Nanobody variants against a Paracoccaceae regulator of ribonuclease activity B domain-containing protein

This site asked a binder to satisfy three kinds of chemistry at once: backbone hydrogen bonding along a strand, nonpolar packing against a neighbouring helix, and a surrounding surface rich in charged side chains. The target was a regulator of ribonuclease activity B domain-containing protein from Paracoccaceae.

Target sequence: MFGLFKKKTRANKNDAVRKALAGYGDDGTRPRHVIHFAYAKKGGQDAAAAEEIIRRYLAPDVLEPAEVGDGIRFEQNREVASAEFDAMTDGLERDLAEIGWEYDGWECAVETGEEE

Starting nanobody: QVQLVESGGGLVQAGGSLRLSCAASGFNASTYIMGWYRQAPGKQRELVAAITSDNSTNYADFVKGRFTISRGNAKNTVYLQMNSLSVEDTAVYYCATVFVSSRDPVPYLYWGQGTQVTVSS

Predicted structure:
């Protein structure tokens, strides 16, 4: 029997968001506000090290302490339905893990604008 | 940083009017679904009105005809004009938009601190 518990990959988590956006008629291809979260695990390096990794992958519009826990909230304006987006989130997850941080994922506003 | 800041609440007599404002910053609210919600003591937050990016509107059954949601001439402001207020309208009113998250794929509302509306009889 294939295992009772299957951990979701980063790609599967990103696809779940895009499916929810599609329920609102948003295919994820228009730029929108995106918020990312990362948190230090026990024994993780300091926030400056995490920030250096984050800036390797994007130029955040906002980067500041998360509201709860030992974490960073960082924000950008971009599309979320691209190979480049998925590569970025994979890289964030991998590289942050190497310094004892968890990339906790992202969230975005629903973008439903129609162009004339 | 995304922020939604509500204002315009206060104490008003039944039958009166108030205009609530929502100042959005950190994003362009004109291309997003925006809404007003309210929460009375001991009750769940409930939708009052929503406006889409193409300015279509939707109202909860209890507020049709009395309230109007609109966008300001400045692109990052949303209003709720509230007329013919009654005691049942007493609540904290929140401006909100819809967010989706990879941490929990259930859509959720992002909202501000809220503004208190109190209607006296």
């Amino acid at each position: 029997m294939f295992g009772l518990f299957k951990k979701k990959t980063r790609a599967n988590k990103n696809d779940a968001v895009r499916k929810a956006l599609a329920g609102y008629g948003d295919d994820g291809t228009r730029p929108r506000h995106v918020i990312h979260f990362a948190y230090a695990k026990k024994g993780g390096q300091d926030a400056a090290a995490a920030e250096e990794i984050i800036r390797r992958y994007l130029a955040p519009d906002v980067l500041e302490p998360a509201e709860v826990g030992d974490g960073i909230r960082f924000e950008q304006n971009r599309e979320v339905a691209s190979a480049e987006f998925d590569a970025m989130t994979d890289g964030l997850e991998r590289d942050l893990a190497e310094i004892g941080w968890e990339y906790d994922g992202w969230e975005c506003a629903v973008e439903t604008g129609e162009e004339e | 940083q995304v922020q939604l800041v509500e204002s315009g609440g206060g104490l008003v007599q039944a039958g009166g009017s108030l205009r609530l404002s929502c100042a959005a910053s950190g994003f362009n609210a004109s291309t997003y679904i925006m809404g007003w919600y309210r929460q009375a003591p001991g009750k769940q937050r409930e939708l009052v009105a929503a406006i889409t990016s193409d300015n279509s509107t939707n109202y909860a059954d209890f507020v049709k005809g009395r309230f109007t949601i609109s966008r300001g001439n400045a692109k990052n402001t949303v209003y709720l004009q509230m007329n013919s207020l009654s005691v049942e309208d007493t609540a904290v009113y929140y401006c909100a938009t819809v967010f989706v998250s990879s941490r929990d794929p259930v859509p959720y509302l992002y909202w501000g601190q809220g503004t208190q509306v109190t209607v006296s009889s």

All structures and outcomes were computed rather than measured, with each effect judged from a predicted interface. Numbering ran sequentially along each chain, without an antibody scheme.

In the starting model, the binder's CDR3 residues V98, V100 and S102 paired backbone to backbone with target V110, C108 and W106, while CDR1 and CDR2 met the target loop around T112. Each candidate was made from, and compared with, the best design so far, called the parent. Residues below belong to the binder unless marked as the target's.

1. S53→L/P105→V underperformed the parent in silico. S53 in CDR2 had hydrogen-bonded to target T112 and G113, while P105 in CDR3 had only grazed target A16 and A20. The candidate could not be placed reliably. Losing the serine hydroxyl may have hurt, but the two mutations' effects were not separable.

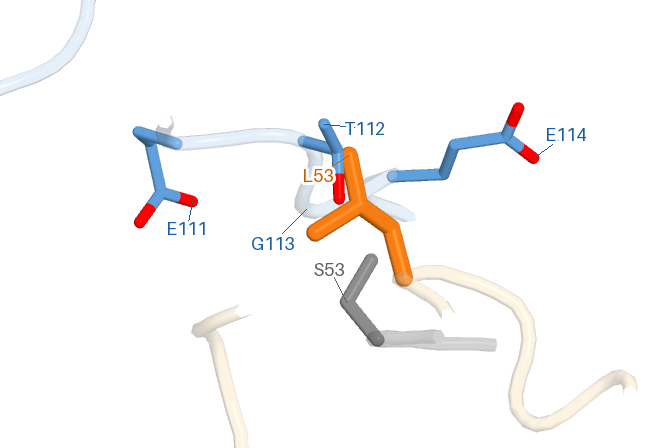
S53→L laid onto the parent's pose near target T112 and G113, with the old side chain gray, the new one orange and target residues blue. Only one of the repeated predictions is pictured each time, with dashes for its possible hydrogen bonds; the text counts only contacts that most of the models share.

2. S101→N/S102→P, both in CDR3, underperformed in silico. S101 had rested against target E107, and S102 had paired with the backbone of target W106. No dependable pose emerged. Proline lacks both an amide hydrogen and a hydroxyl, so it plausibly disrupted that bonding, although the asparagine may have contributed.

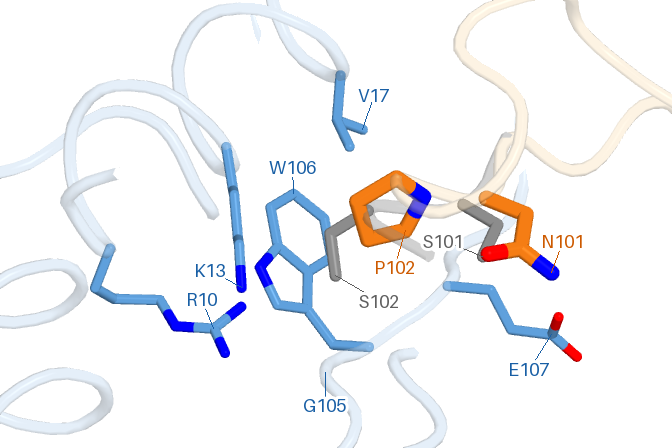
S101→N/S102→P beside target K13, W106 and E107.

3. With Y110→K in CDR3, the candidate outperformed the parent in silico and replaced it. The tyrosine had scarcely reached target R73, whereas the lysine formed a salt bridge with target E107. Charge pairing probably outweighed the contacts lost elsewhere, including a backbone bond between T31 and target T112.

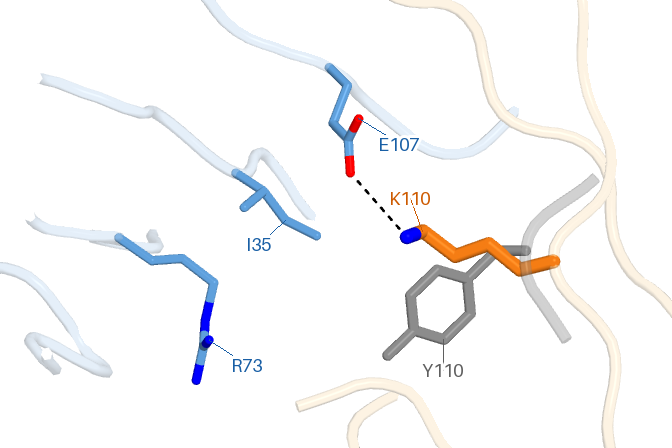
Y110→K with target I35, R73 and E107.

4. P105→N underperformed in silico. In this parent the proline lay against A16 on the target helix, and the asparagine variant had no trustworthy pose. A polar amide may have fitted poorly so close to that small nonpolar residue.

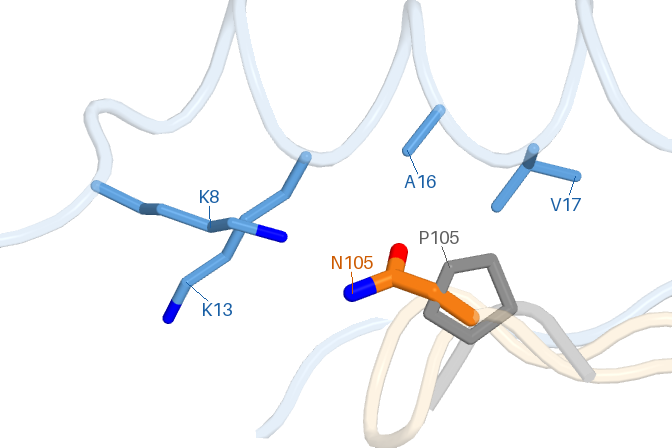
P105→N near target K13, A16 and V17.

5. K110→L underperformed in silico by a wide margin. Leucine could not keep the salt bridge to target E107, and the complex was no longer modelled with confidence. Together with the earlier tyrosine, this suggested that the position needed positive charge more than hydrophobic bulk.

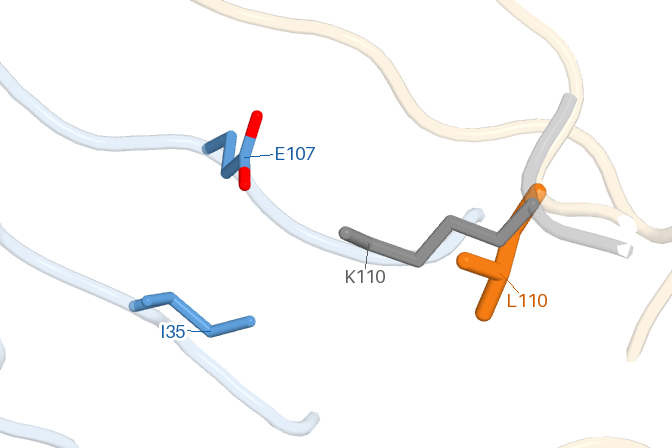
K110→L beside target I35 and E107.

6. P105→G outperformed the parent in silico and was carried forward. Glycine only brushed target A16 and A20, giving up the proline's packing, while V2 and F99 gained contact with target H33. Removing the ring may have relieved crowding or let CDR3 settle more comfortably.

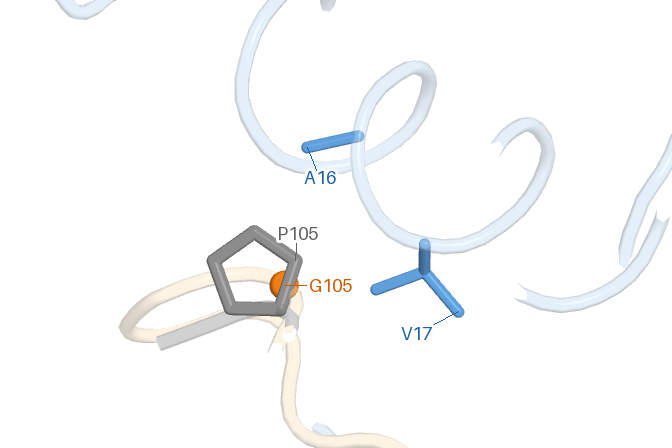
P105→G next to target A16 and V17.

7. In silico, P107→S in CDR3 underperformed. Serine kept the proline's contact with target Y24 and added a hydrogen bond to it, but the salt bridge from K110 to target E107 disappeared. The proline may have held a loop shape that supported that charge pair.

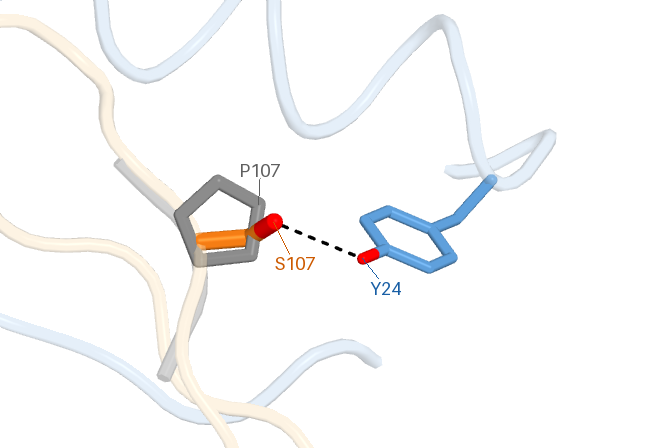
P107→S against target Y24.

8. S101→R/P107→I heavily underperformed in silico. Arginine, like the serine, hardly engaged target V17, W106 or E107, while isoleucine reached target A20 as well as Y24. Elsewhere, V2 and F99 lost target H33, and T31 lost its hydrogen bond to target E111. Either larger side chain could have shifted the binder.

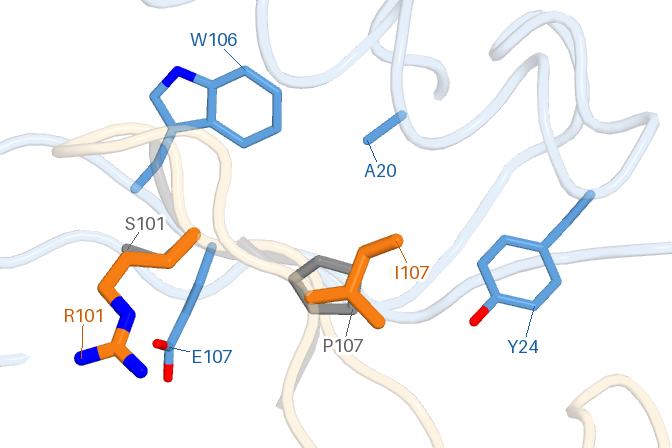
S101→R/P107→I among target A20, Y24, W106 and E107.

9. The S101→G candidate underperformed in silico. Neither residue made much direct contact, but T31 let go of target E111 and V2 of target H33, while S53 and P107 gained contacts. Glycine may have loosened the stretch between the strand-pairing residues V100 and S102.

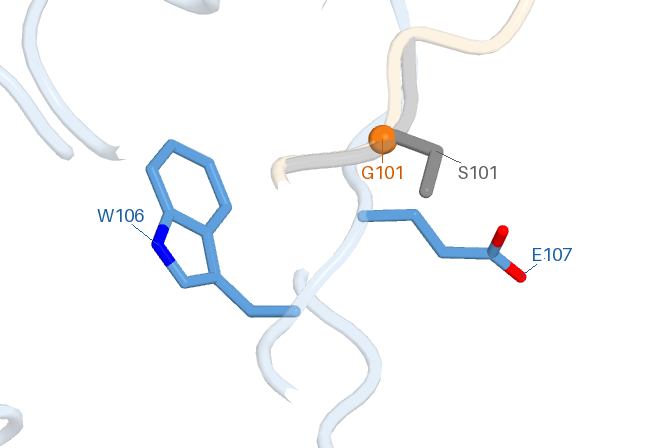
S101→G alongside target W106 and E107.

10. G105→R underperformed sharply in silico. The glycine had sat at the fringe of target A16 and A20, and the arginine variant found no reliable placement. Since glycine had also fared better than proline, and proline better than asparagine, room beside the helix appeared limited.

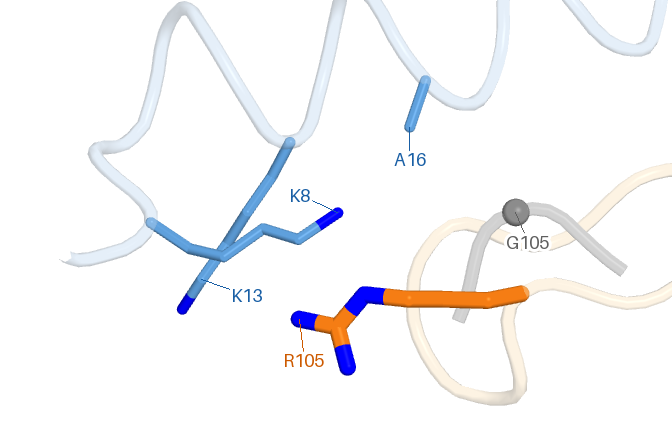
G105→R near target K8, K13 and A16.

11. With P107→A, the design greatly underperformed in silico. Alanine still touched target Y24, V100 lost target A20, and R103 gained some packing. These modest changes did not explain so large a drop, which may have reflected the loss of proline's backbone restraint.

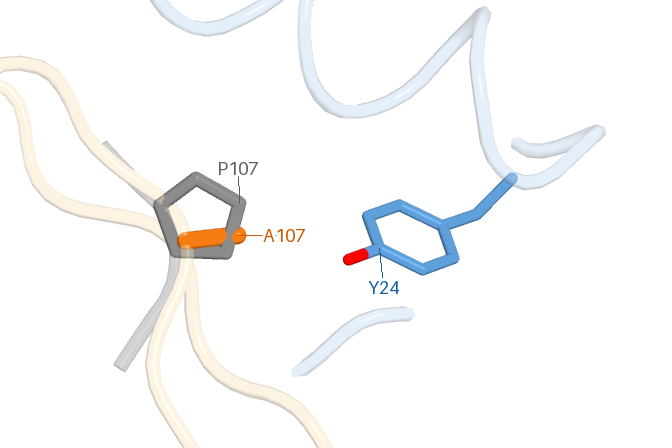
P107→A beside target Y24.

12. V100→M/P107→F underperformed the parent severely in silico. V100 had nestled against target V17, A20 and L21, with P107 nearby on target Y24. The pose became uncertain. Both replacements were still hydrophobic but larger, so either could have overfilled the space along the helix.

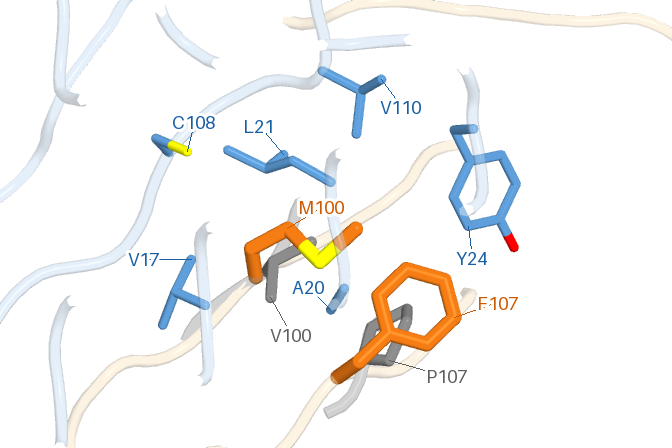
V100→M/P107→F facing target V17, A20, L21 and Y24.

13. S102→T strongly underperformed in silico. Serine had bonded to the backbone of target W106 through both its main chain and its side chain. Threonine retained a hydroxyl yet yielded no credible pose, suggesting that its extra methyl group did not fit this close pairing.

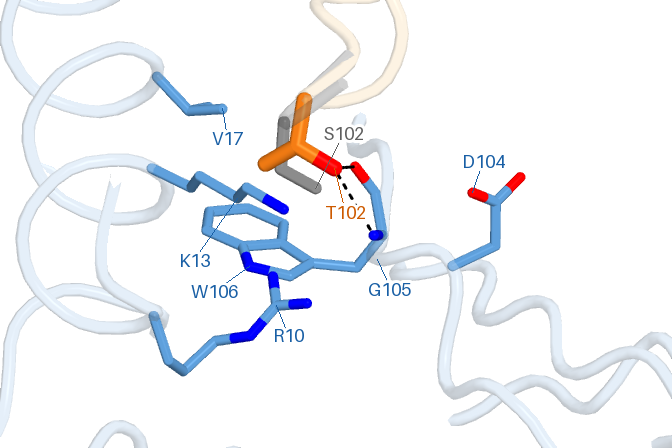
S102→T near target K13, V17 and W106.

14. S53→G/R103→L outperformed in silico and became the parent. Glycine replaced the serine's side-chain bonds to target T112 and G113 with a backbone bond to target T112, and neighbouring D54 paired with the backbone of target G113. In CDR3, leucine gave up the arginine's salt bridge to target D104. A closer CDR2 fit was one possible reason, but neither mutation was tested alone.

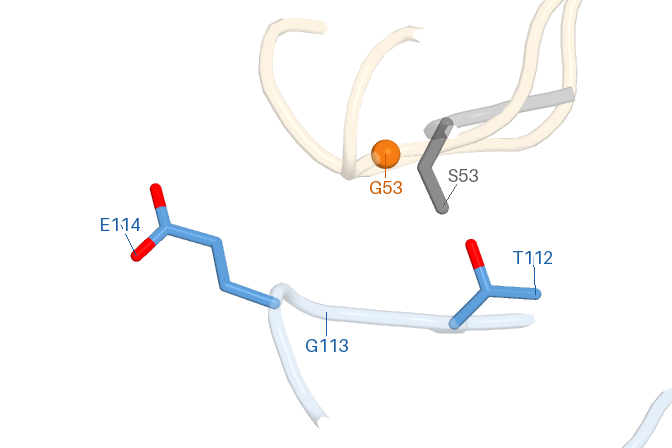
S53→G beside target T112, G113 and E114.

15. T31→K/V100→L underperformed by a large margin in silico. In CDR1, lysine traded the threonine's hydrogen bond to target E111 for a salt bridge with target E115. Leucine extended the valine's contacts to target Y24 and V110, but P107 lost target A20 and D54 lost its bond to target G113. The added bulk may have displaced neighbouring contacts, though this pair could not establish which mutation was responsible.

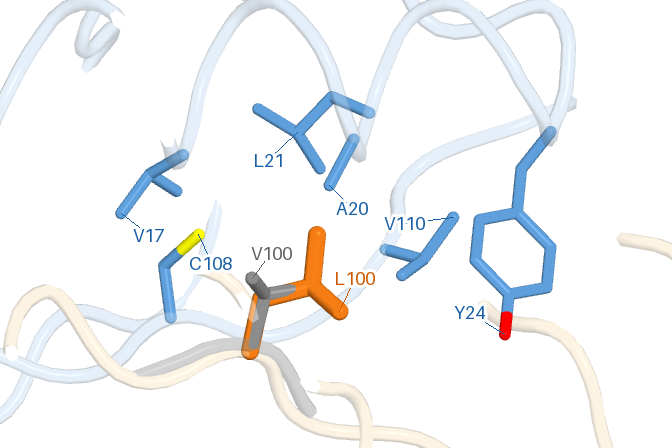
V100→L among target V17, A20, L21, Y24 and V110.

16. F27→Q/T31→Y, both in CDR1, far outperformed the parent in silico, and both were kept. Position 27 moved from target H33 to target N77. Tyrosine exchanged the threonine's hydrogen bond for packing against target R30, E111 and E115, and its backbone bonded to target T112. N28 also gained hydrogen bonds to target P31 and E111. A broad aromatic ring plausibly suited those long charged side chains, but the gain belonged to the pair.

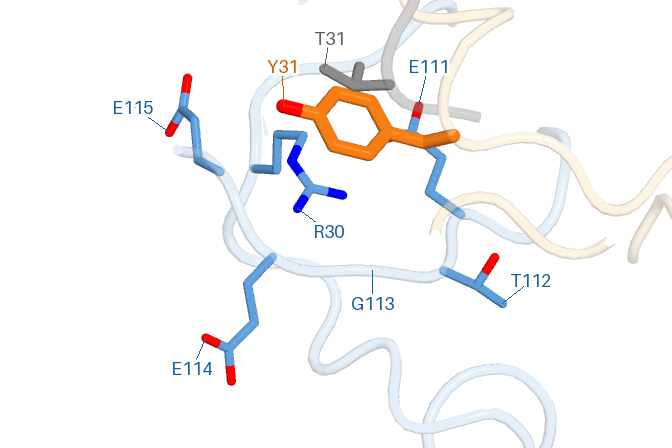
T31→Y with target R30, E111, T112 and E115.

17. On its own, V100→L underperformed drastically in silico. Leucine preserved the backbone bond to target C108 and added contact with target L21 and V110, yet N28 lost its hydrogen bonds to target P31 and E111. The longer side chain probably nudged the binder out of its preferred seat despite the extra local packing.

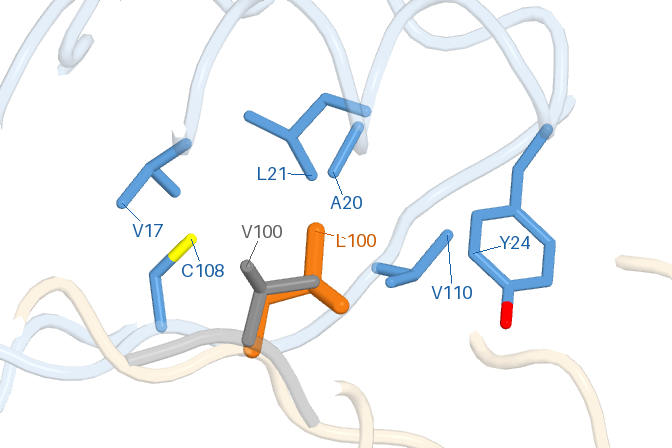
V100→L near target V17, L21, C108 and V110.

18. L103→F roughly matched the parent in silico, and the leucine was retained. Leucine had leaned on target D104, which phenylalanine only skimmed, and V2 lost contact with target H33. The choice between these hydrophobic residues seemed to matter little here.

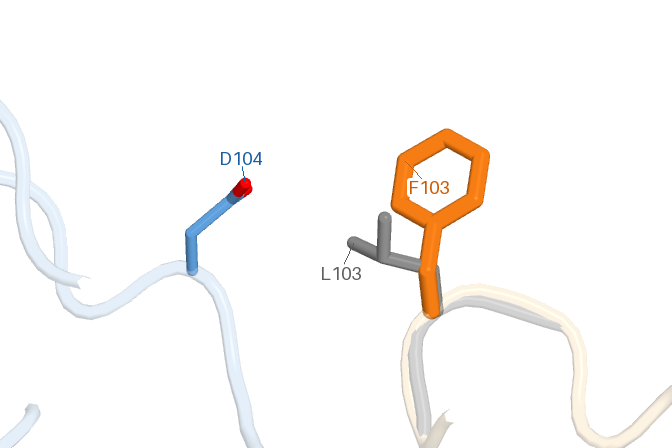
L103→F next to target D104.

19. Y31→S/G53→S underperformed in silico. S31 kept contact with target E111 and backbone pairing with target T112, but no longer reached target R30 or E115. S53 restored side-chain hydrogen bonds to target T112 and G113, while D54 lost its packing there. The missing ring, the altered CDR2 fit or both may have outweighed the added bonds.

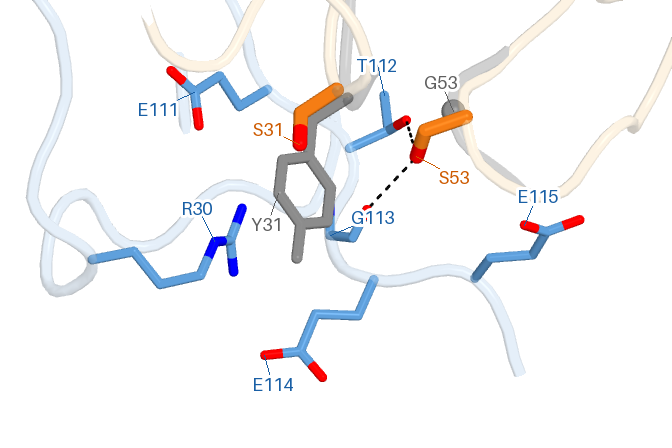
Y31→S/G53→S beside target R30, E111, T112, G113 and E115.

The best design overall was candidate 16, carrying F27→Q/T31→Y/S53→G/R103→L/P105→G/Y110→K. It far outperformed the starting nanobody in silico, and its interface was predicted with confidence.

Final nanobody: QVQLVESGGGLVQAGGSLRLSCAASGQNASYYIMGWYRQAPGKQRELVAAITGDNSTNYADFVKGRFTISRGNAKNTVYLQMNSLSVEDTAVYYCATVFVSSLDGVPYLKWGQGTQVTVSS

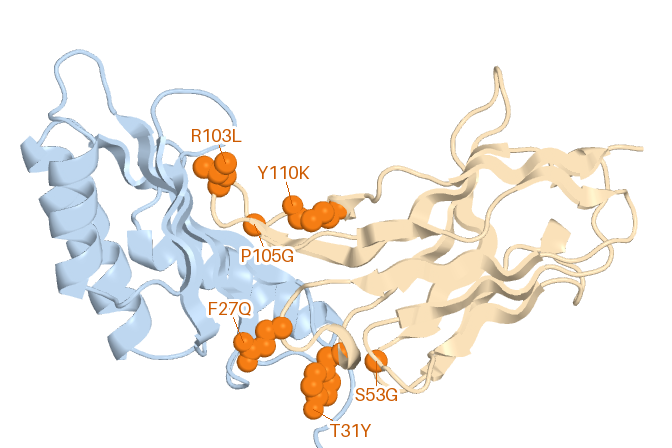
The whole final complex, with the target pale blue, the binder pale orange and side chains that differ from the start as orange spheres.

The predictions favored a CDR3 whose backbone paired with the target strand through V98, V100 and S102. That arrangement worked best with compact valine at 100, serines at 101 and 102, glycine at 105 beside the helix, and proline at 107 against target Y24. Lysine at 110 supplied the charge partner for target E107, while 103 accepted leucine or phenylalanine. In CDR1 and CDR2, the preferred combination was Q27 with Y31 and a glycine at 53, although these were only tested in paired mutations. The predictions disfavored extra bulk at 100, 102 or 105, replacing the proline at 107, and removing the charge at 110. Added local contacts were no assurance of improvement when interactions elsewhere were lost.